# Reading a nanobody interface, swap by swap

The target is an allophanate hydrolase C-terminal domain-containing protein.

Target sequence: MTDKPEKITVFICGSALRGQPDNQNLQDADFLGAAATAPIYRLHAVKDGWHPGIYEVETGGISIPGELYAMTPEQYEYLKDNEPPHMYPHAVQLGDGGTAIAFLYPKDLIDEYGWPDISTHGGWAAYKAATV

Starting nanobody, numbered sequentially rather than by an antibody scheme: QVQLVESGGGVVQPGRSLRLSCAASGFIFRVSDMGWYRQAPGKQRELVASIYQVLPERNYADSVKGRFTISRDNSKNTMYLQMNSLKPEDTAVYYCARLLYRGLSDEYYPDYWGQGTQVTVSS

Here is the predicted structure of the unmutated complex.
Amino acid sequence: MTDKPEKITVFICGSALRGQPDNQNLQDADFLGAAATAPIYRLHAVKDGWHPGIYEVETGGISIPGELYAMTPEQYEYLKDNEPPHMYPHAVQLGDGGTAIAFLYPKDLIDEYGWPDISTHGGWAAYKAATV
Amino acid sequence: QVQLVESGGGVVQPGRSLRLSCAASGFIFRVSDMGWYRQAPGKQRELVASIYQVLPERNYADSVKGRFTISRDNSKNTMYLQMNSLKPEDTAVYYCARLLYRGLSDEYYPDYWGQGTQVTVSS
């Protein structure tokens, strides 16, 4: 028996947020509300601010604001197939104690390419609003 | 500090079962990817089973499929390996590991290891 539920709770914190360019990749998924991660993540701007990259840290993490959606497996696969290169699905710890699936970015690629840490901006939407 | 402590090893006859445990601390266990490895004398450490946060949730080496089951109990921060129908070739030191995804190589790597627990299957 698989542990996967019929609907998947997905945490969105970047370009698929409401008001961001890729929101249509969520299709008709059920919006569950605003949420934030536990304070164990860092947020970077990948490829000149094309999309966020988040990863878990042992120390010095922050809470990343975002949104929760309930997705069918079909909606989830569509979203996954339309994520930028190197984004990979993984569980994230939410601030309320629950978990959700998010798309993380590998820290070793951030280190290799030197994409800026934007963790102090208050989230992806705030970061994009502050830049031209 | 990440710590992983294995237990449950021992000496058993072929066909019998053992259950290994890996107690984890120093990280958020329930969102982590984990694995069991083993090292037989004179051989390199090899992946036996792994458990991930996304599908496919579990992966097994061909030599153990159908006999071994990996599982986790997030309330106890513990990963398990149920080993059934044990064979002499399963004799090895068994290690638990935390796995980290690396984008440069597109694969999971162990970044922390336990101390190991000996499993000996002999008549």
């Amino acid at each position: 028996m698989t542990d996967k539920p019929e609907k998947i709770t997905v945490f969105i914190c970047g370009s698929a947020l409401r008001g961001q360019p890729d929101n249509q990749n969520l299709q008709d998924a059920d919006f569950l509300g605003a949420a934030a991660t536990a304070p164990i993540y860092r947020l970077h701007a990948v490829k000149d601010g094309w999309h966020p990259g988040i990863y878990e840290v042992e120390t010095g993490g922050i809470s990343i604001p975002g949104e929760l959606y309930a997705m069918t497996p079909e909606q989830y696969e569509y979203l996954k197939d339309n994520e930028p290169p190197h984004m990979y699905p993984h569980a994230v710890q939410l601030g309320d104690g629950g978990t959700a699936i998010a798309f993380l970015y590998p820290k070793d690629l951030i280190d290799e390419y030197g994409w800026p840490d934007i963790s102090t901006h208050g989230g992806w939407a705030a970061y994009k609003a502050a830049t031209v | 500090q990440v710590q992983l402590v294995e237990s449950g090893g021992g000496v058993v006859q072929p066909g019998r079962s053992l259950r290994l445990s890996c107690a984890a601390s120093g990280f958020i266990f329930r969102v982590s990817d984990m694995g069991w490895y083993r090292q037989a004398p004179g051989k390199q450490r090899e992946l036996v089973a792994s458990i991930y946060q996304v599908l496919p949730e579990r992966n097994y080496a061909d030599s153990v499929k159908g006999r071994f089951t990996i599982s986790r109990d997030n309330s106890k921060n513990t990963m398990y390996l149920q080993m059934n129908s044990l064979k002499p070739e399963d004799t090895a030191v068994y290690y638990c590991a935390r796995l980290l995804y690396r984008g440069l190589s597109d694969e999971y790597y162990p970044d922390y290891w336990g101390q190991g627990t000996q499993v000996t299957v002999s008549s």

Every structure and binding outcome here is a prediction, with no affinity measurement behind it.

## Design 1

Val54, in the binder's CDR2, rests against the target's Pro89 and His90. What happens when V54A trims it to a methyl group?

Prediction: A large predicted loss of affinity, so the starting nanobody remains the working design. The variant has no reliable pose on the target. Valine's branched side chain probably fills space beside the two rings that alanine cannot reach.

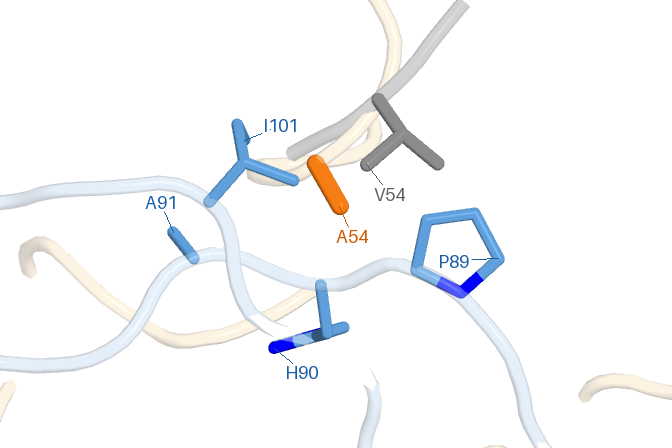
V54A is overlaid on the earlier pose near target Pro89, His90, Ala91 and Ile101, with the old side chain gray, the new one orange and target residues blue. These views use one predicted model apiece and draw its polar contacts as dashes; a bond that most other predictions lack is treated as absent in the text.

## Design 2

In CDR1, Val31 lies along a target strand at Ala91, Val92 and Gln93. How does this surface respond to the larger side chain of V31W?

Prediction: Predicted affinity decreases sharply. No dependable pose emerges, so tryptophan's contacts are unknown. A plausible reading is that CDR1 sits too close to the strand to make room for an indole ring.

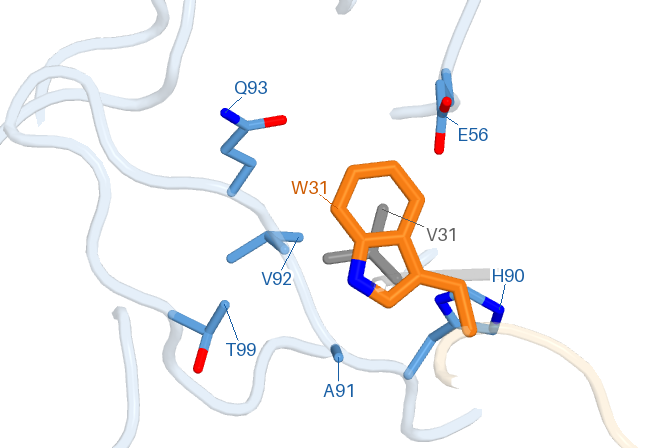
V31W is shown with target Glu56, His90, Ala91, Val92, Gln93 and Thr99.

## Design 3

Leu55 in CDR2 has no lasting contact with the target, while Tyr101 in CDR3 leans on target Tyr88 and Pro106. What follows from pairing L55K with Y101M?

Prediction: This is a much poorer predicted binder, and its placement is uncertain. One swap adds a charge and the other removes an aromatic ring, but this design alone cannot tell us which matters.

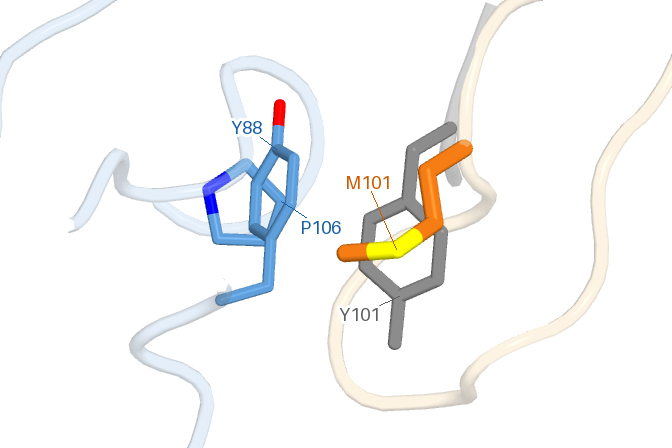
Y101M is overlaid on the earlier pose beside target Tyr88 and Pro106.

## Design 4

The binder's Gln53, in CDR2, touches target His90 and Ala91. What if Q53N shortens it while Y101L replaces the ring facing target Tyr88 and Pro106?

Prediction: The pair is expected to reduce affinity. There is no trustworthy pose to inspect. Asparagine may fall short of the strand, or leucine may stand in poorly for a flat ring; the two effects cannot be separated.

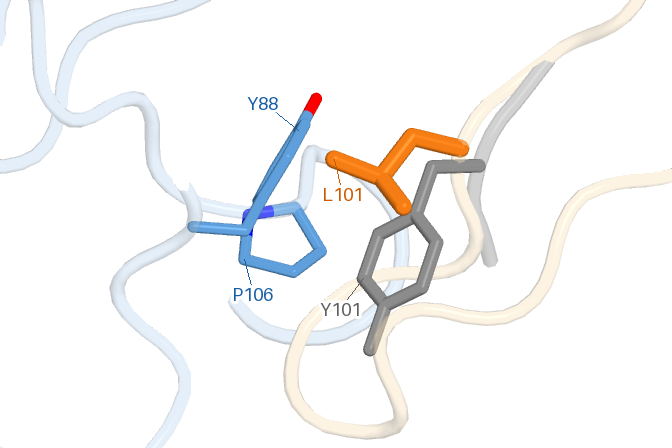
Y101L is placed on the earlier pose next to target Tyr88 and Pro106.

## Design 5

Now take Y101M alone. Can flexible methionine do the job of the binder's tyrosine against target Tyr88 and Pro106?

Prediction: Predicted affinity decreases greatly, with no convincing pose. This swap is therefore enough for a large loss without L55K. Aromatic rings pack well against proline and other aromatics, which suggests that this patch needs a broad, rigid face as well as hydrophobicity.

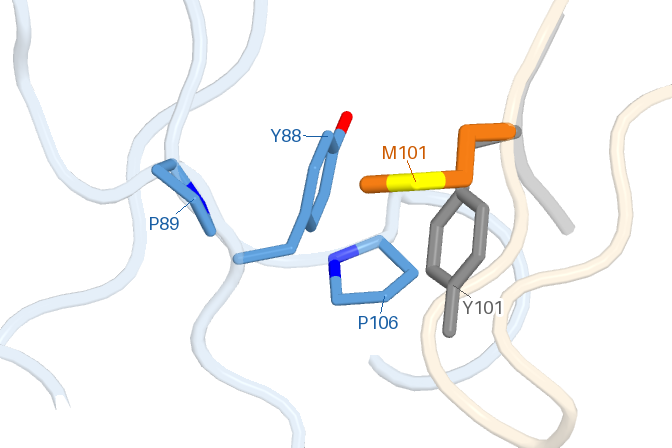
Y101M is overlaid on the earlier pose with target Tyr88, Pro89 and Pro106.

## Design 6

Arg30 in CDR1 hydrogen-bonds to target Gln93, and the backbone of Gly103 in CDR3 hydrogen-bonds to Asp108 on a target helix. Where do R30S and G103L together take us?

Prediction: To a large predicted loss, with no well-defined complex. Serine may be too short to reach the target's glutamine, and leucine may crowd CDR3 where it approaches the helix. Either or both could be responsible.

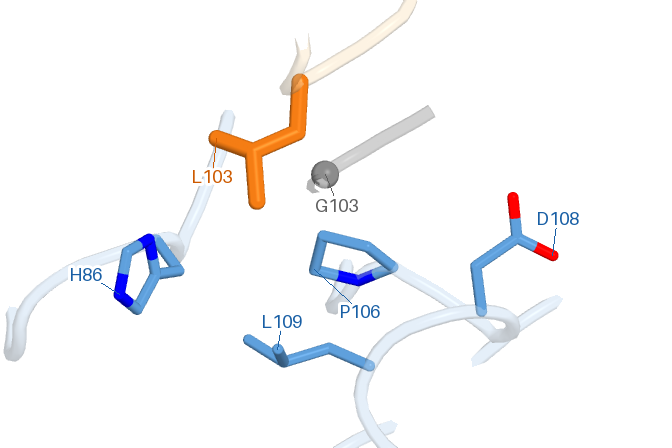
G103L is shown among target His86, Pro106, Asp108 and Leu109.

## Design 7

Glu57 in CDR2 makes no consistent contact with the target. Does it matter if E57F exchanges its negative charge for an aromatic ring?

Prediction: The swap is expected to enhance affinity, and E57F enters the working design. Phe57 has no steady partner either, but packing appears elsewhere: binder Ile28 meets target Gln93, binder Arg102 meets target Asp108, and binder Tyr112 meets target Glu58. The benefit may be indirect, perhaps through a small change in how the loops settle.

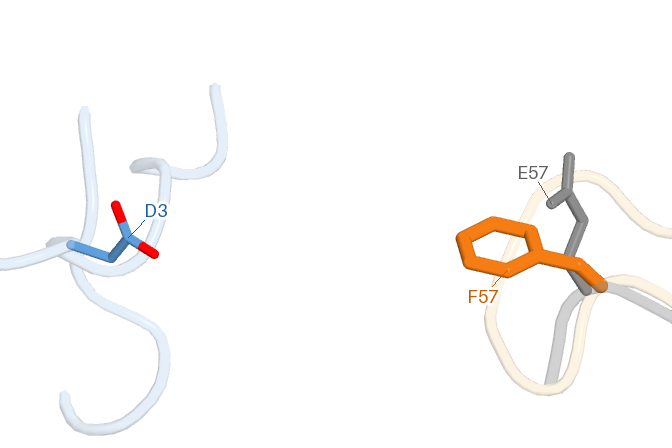
E57F is shown with target Asp3.

## Design 8

In the working design, Ile28 of CDR1 touches target Gln93, and Val54 of CDR2 touches target Pro89. What do you expect from I28T with V54A?

Prediction: A far poorer predicted binder, which cannot be placed with confidence. That agrees with the result for V54A alone and leaves the effect of I28T unknown.

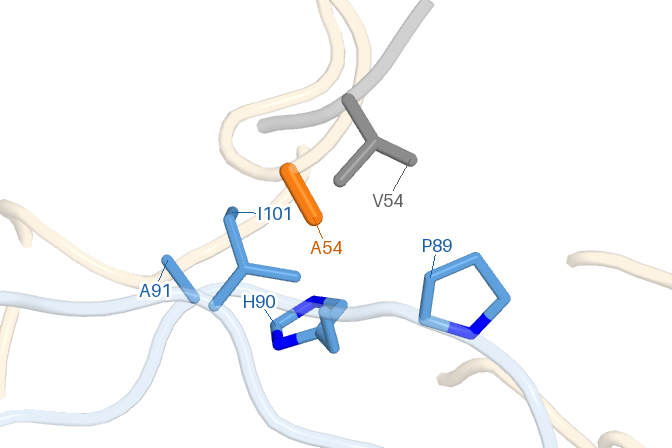
V54A is laid onto the earlier pose beside target Pro89, His90, Ala91 and Ile101.

## Design 9

The binder's Gln53 now sits against target Ala91. How does Q53T fare, with its shorter, branched side chain and hydroxyl group?

Prediction: Predicted affinity increases greatly, and Q53T joins E57F in the working design. Thr53 keeps the packing against target Ala91 and adds a hydrogen bond to that residue's backbone, while binder Val54 gains contact with target Ile101. Threonine has less flexibility to lose than glutamine, and its hydroxyl probably fastens CDR2 to the strand in a way that also seats the neighbouring valine.

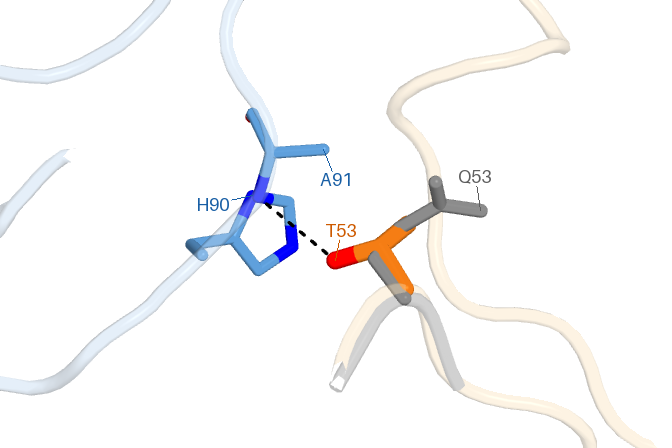
Q53T is shown next to target His90 and Ala91.

## Design 10

With Thr53 next door, binder Val54 contacts target Pro89, His90 and Ile101. What does V54A do in this setting?

Prediction: It is again expected to reduce affinity severely, and no credible pose is found. Threonine at 53 apparently cannot make up for the nonpolar packing that valine supplies.

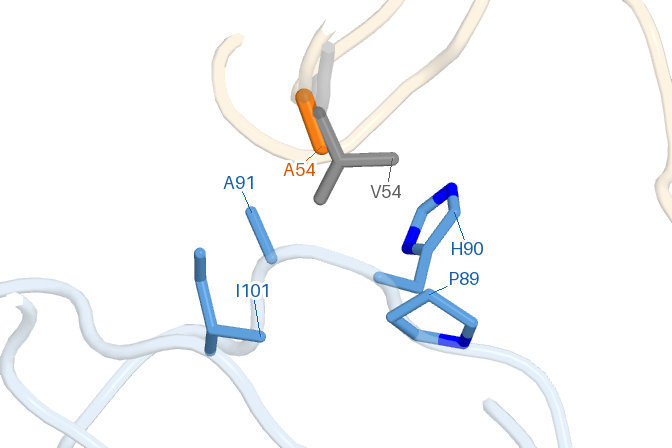
V54A is superimposed on the earlier pose with target Pro89, His90, Ala91 and Ile101.

## Design 11

The binder's Leu55 still has no regular partner on the target. What comes of making it aromatic with L55F?

Prediction: A large predicted loss. The binder shifts on the target, and Phe55 finds no stable contact. The ring may alter the shape of CDR2, but the contacts do not explain the result.

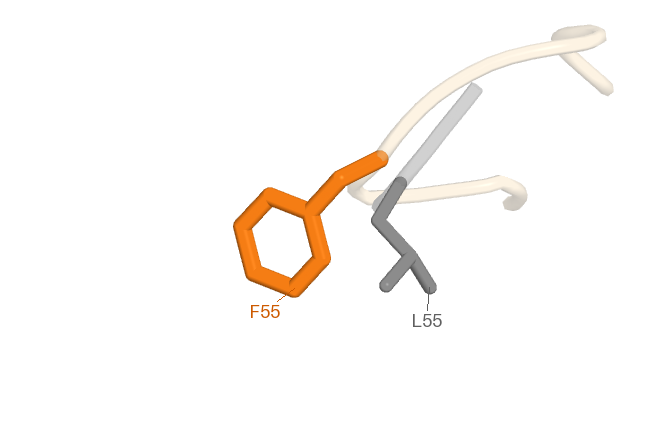
L55F is shown with the two binders overlaid and no target residue near enough to draw.

## Design 12

Suppose L55F comes with Y109V, in CDR3. Neither of the old binder residues touches the target consistently, so what does the combination do?

Prediction: This is a better predicted binder, and both swaps pass into the working design. Neither Phe55 nor Val109 makes a steady contact, so the interface offers no direct explanation. Comparison with Design 11 shows that Y109V helps when Phe55 is present, though its effect alone is untested.

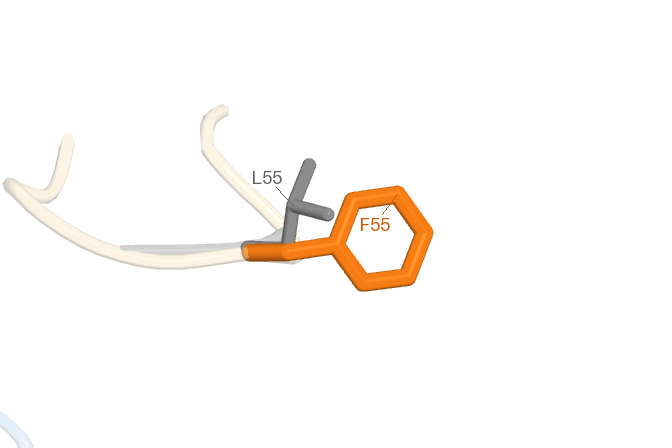
L55F is shown in close-up, with no target residue within drawing range.

## Design 13

Binder Val31 covers target Ala91, Val92 and Gln93, while binder Val54 meets target Pro89, His90 and Ile101. What if V31T and V54A change both valines at once?

Prediction: Predicted affinity decreases. The nanobody adopts a different pose, with Thr31 against target Leu94 and hydrogen-bonded, backbone to backbone, with target Thr99. Its Ala54 touches target Ala91 and Ile101. This arrangement seems not to repay the lost valine packing, though we cannot divide the cost between the swaps.

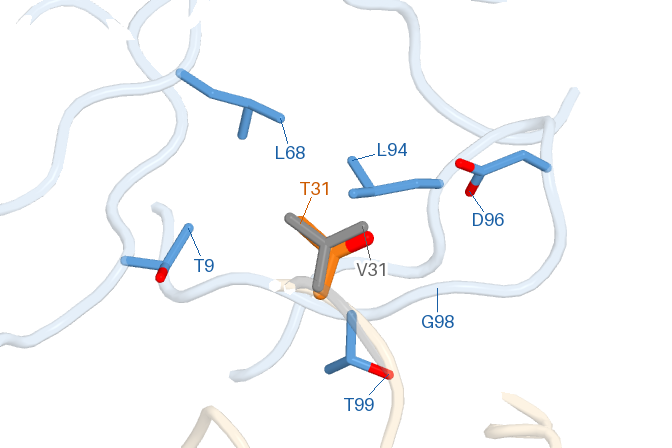
V31T is shown, binders overlaid, near target residues including Leu94, Asp96, Gly98 and Thr99.

## Design 14

Gly103 in CDR3 bonds to target Asp108 through its backbone. What is the effect of adding a small polar side chain with G103S?

Prediction: The swap is expected to reduce affinity greatly. The pose moves, and Ser103 hydrogen-bonds to target Glu56 instead. Binder Arg102 loses its packing against target Asp108, and binder Tyr112 loses its hydrogen bond to target Glu58. Glycine may permit a backbone shape or close approach that a side chain obstructs, which would also fit Design 6.

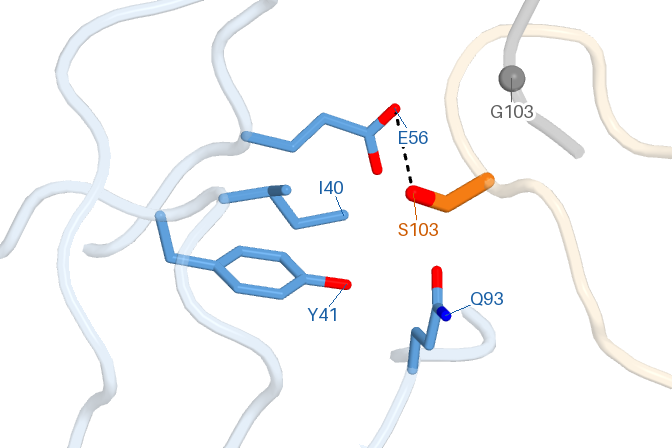
G103S is shown, binders overlaid, with target Ile40, Tyr41, Glu56 and Gln93.

## Design 15

Leu104 in CDR3 nestles against the target helix at Asp108, Leu109 and Glu112, and its backbone hydrogen-bonds to that aspartate. How does L104F, still hydrophobic but larger, compare?

Prediction: It makes a much poorer predicted binder. In a shifted pose, Phe104 lies against target Ile40, Glu56, Val57 and Glu58, with its backbone bonded to that Glu56. The rigid ring probably fits the helix less well than leucine, and its new contacts appear to be no substitute.

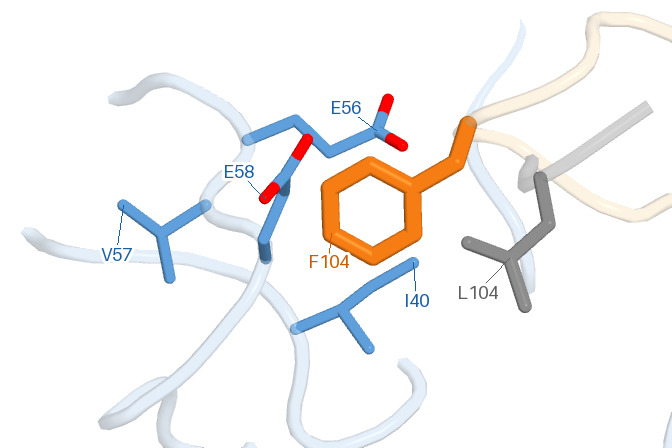
L104F is shown, binders overlaid, with target Ile40, Glu56, Val57 and Glu58.

## Design 16

The binder's Tyr108, in CDR3, only grazes target Tyr88. What happens with Y108V?

Prediction: Predicted affinity decreases steeply. The nanobody docks differently, and Val108 has no persistent contact. So faint a lost contact hardly explains the drop; the tyrosine may instead support the shape of CDR3.

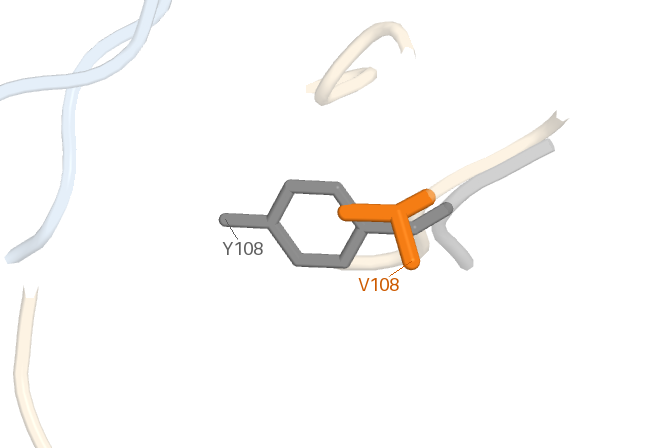
Y108V is shown with the binders superimposed and no target residue close enough to draw.

## What this target wants

The best design carries Q53T, L55F, E57F and Y109V. It is a far better predicted binder than the start, with a confidently modelled interface.

Final sequence: QVQLVESGGGVVQPGRSLRLSCAASGFIFRVSDMGWYRQAPGKQRELVASIYTVFPFRNYADSVKGRFTISRDNSKNTMYLQMNSLKPEDTAVYYCARLLYRGLSDEYVPDYWGQGTQVTVSS

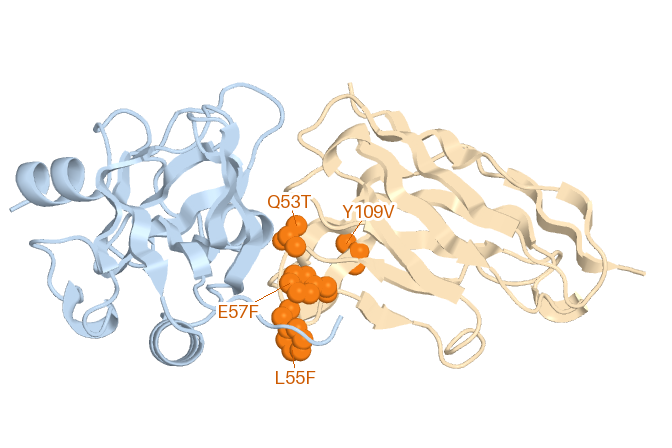
The whole final complex is shown with the target pale blue, the binder pale orange and side chains that differ from the start as orange spheres.

Along the target strand from Tyr88 to Gln93, the predictions favor compact, branched binder residues: valine at 31 and 54 for packing, and threonine at 53 to bond with the backbone of target Ala91. Binder Ile28 and Arg30 meet target Gln93, and binder Asp33 hydrogen-bonds to target His90, although none of these is tested alone.

In CDR3, the predictions favor aromatic Tyr101 against target Tyr88 and Pro106, with binder Gly103 and Leu104 holding the loop against the helix. Binder Arg98 and Arg102 form salt bridges with target Glu58 and Asp108 respectively, suggesting that positive charge suits both positions. Away from direct contact, the predictions favor binder Phe57, and Phe55 only in company with Val109.

They argue against shrinking binder Val54, putting a bulky ring at 31 or 104, giving 103 a side chain, or removing the ring at 101 or 108.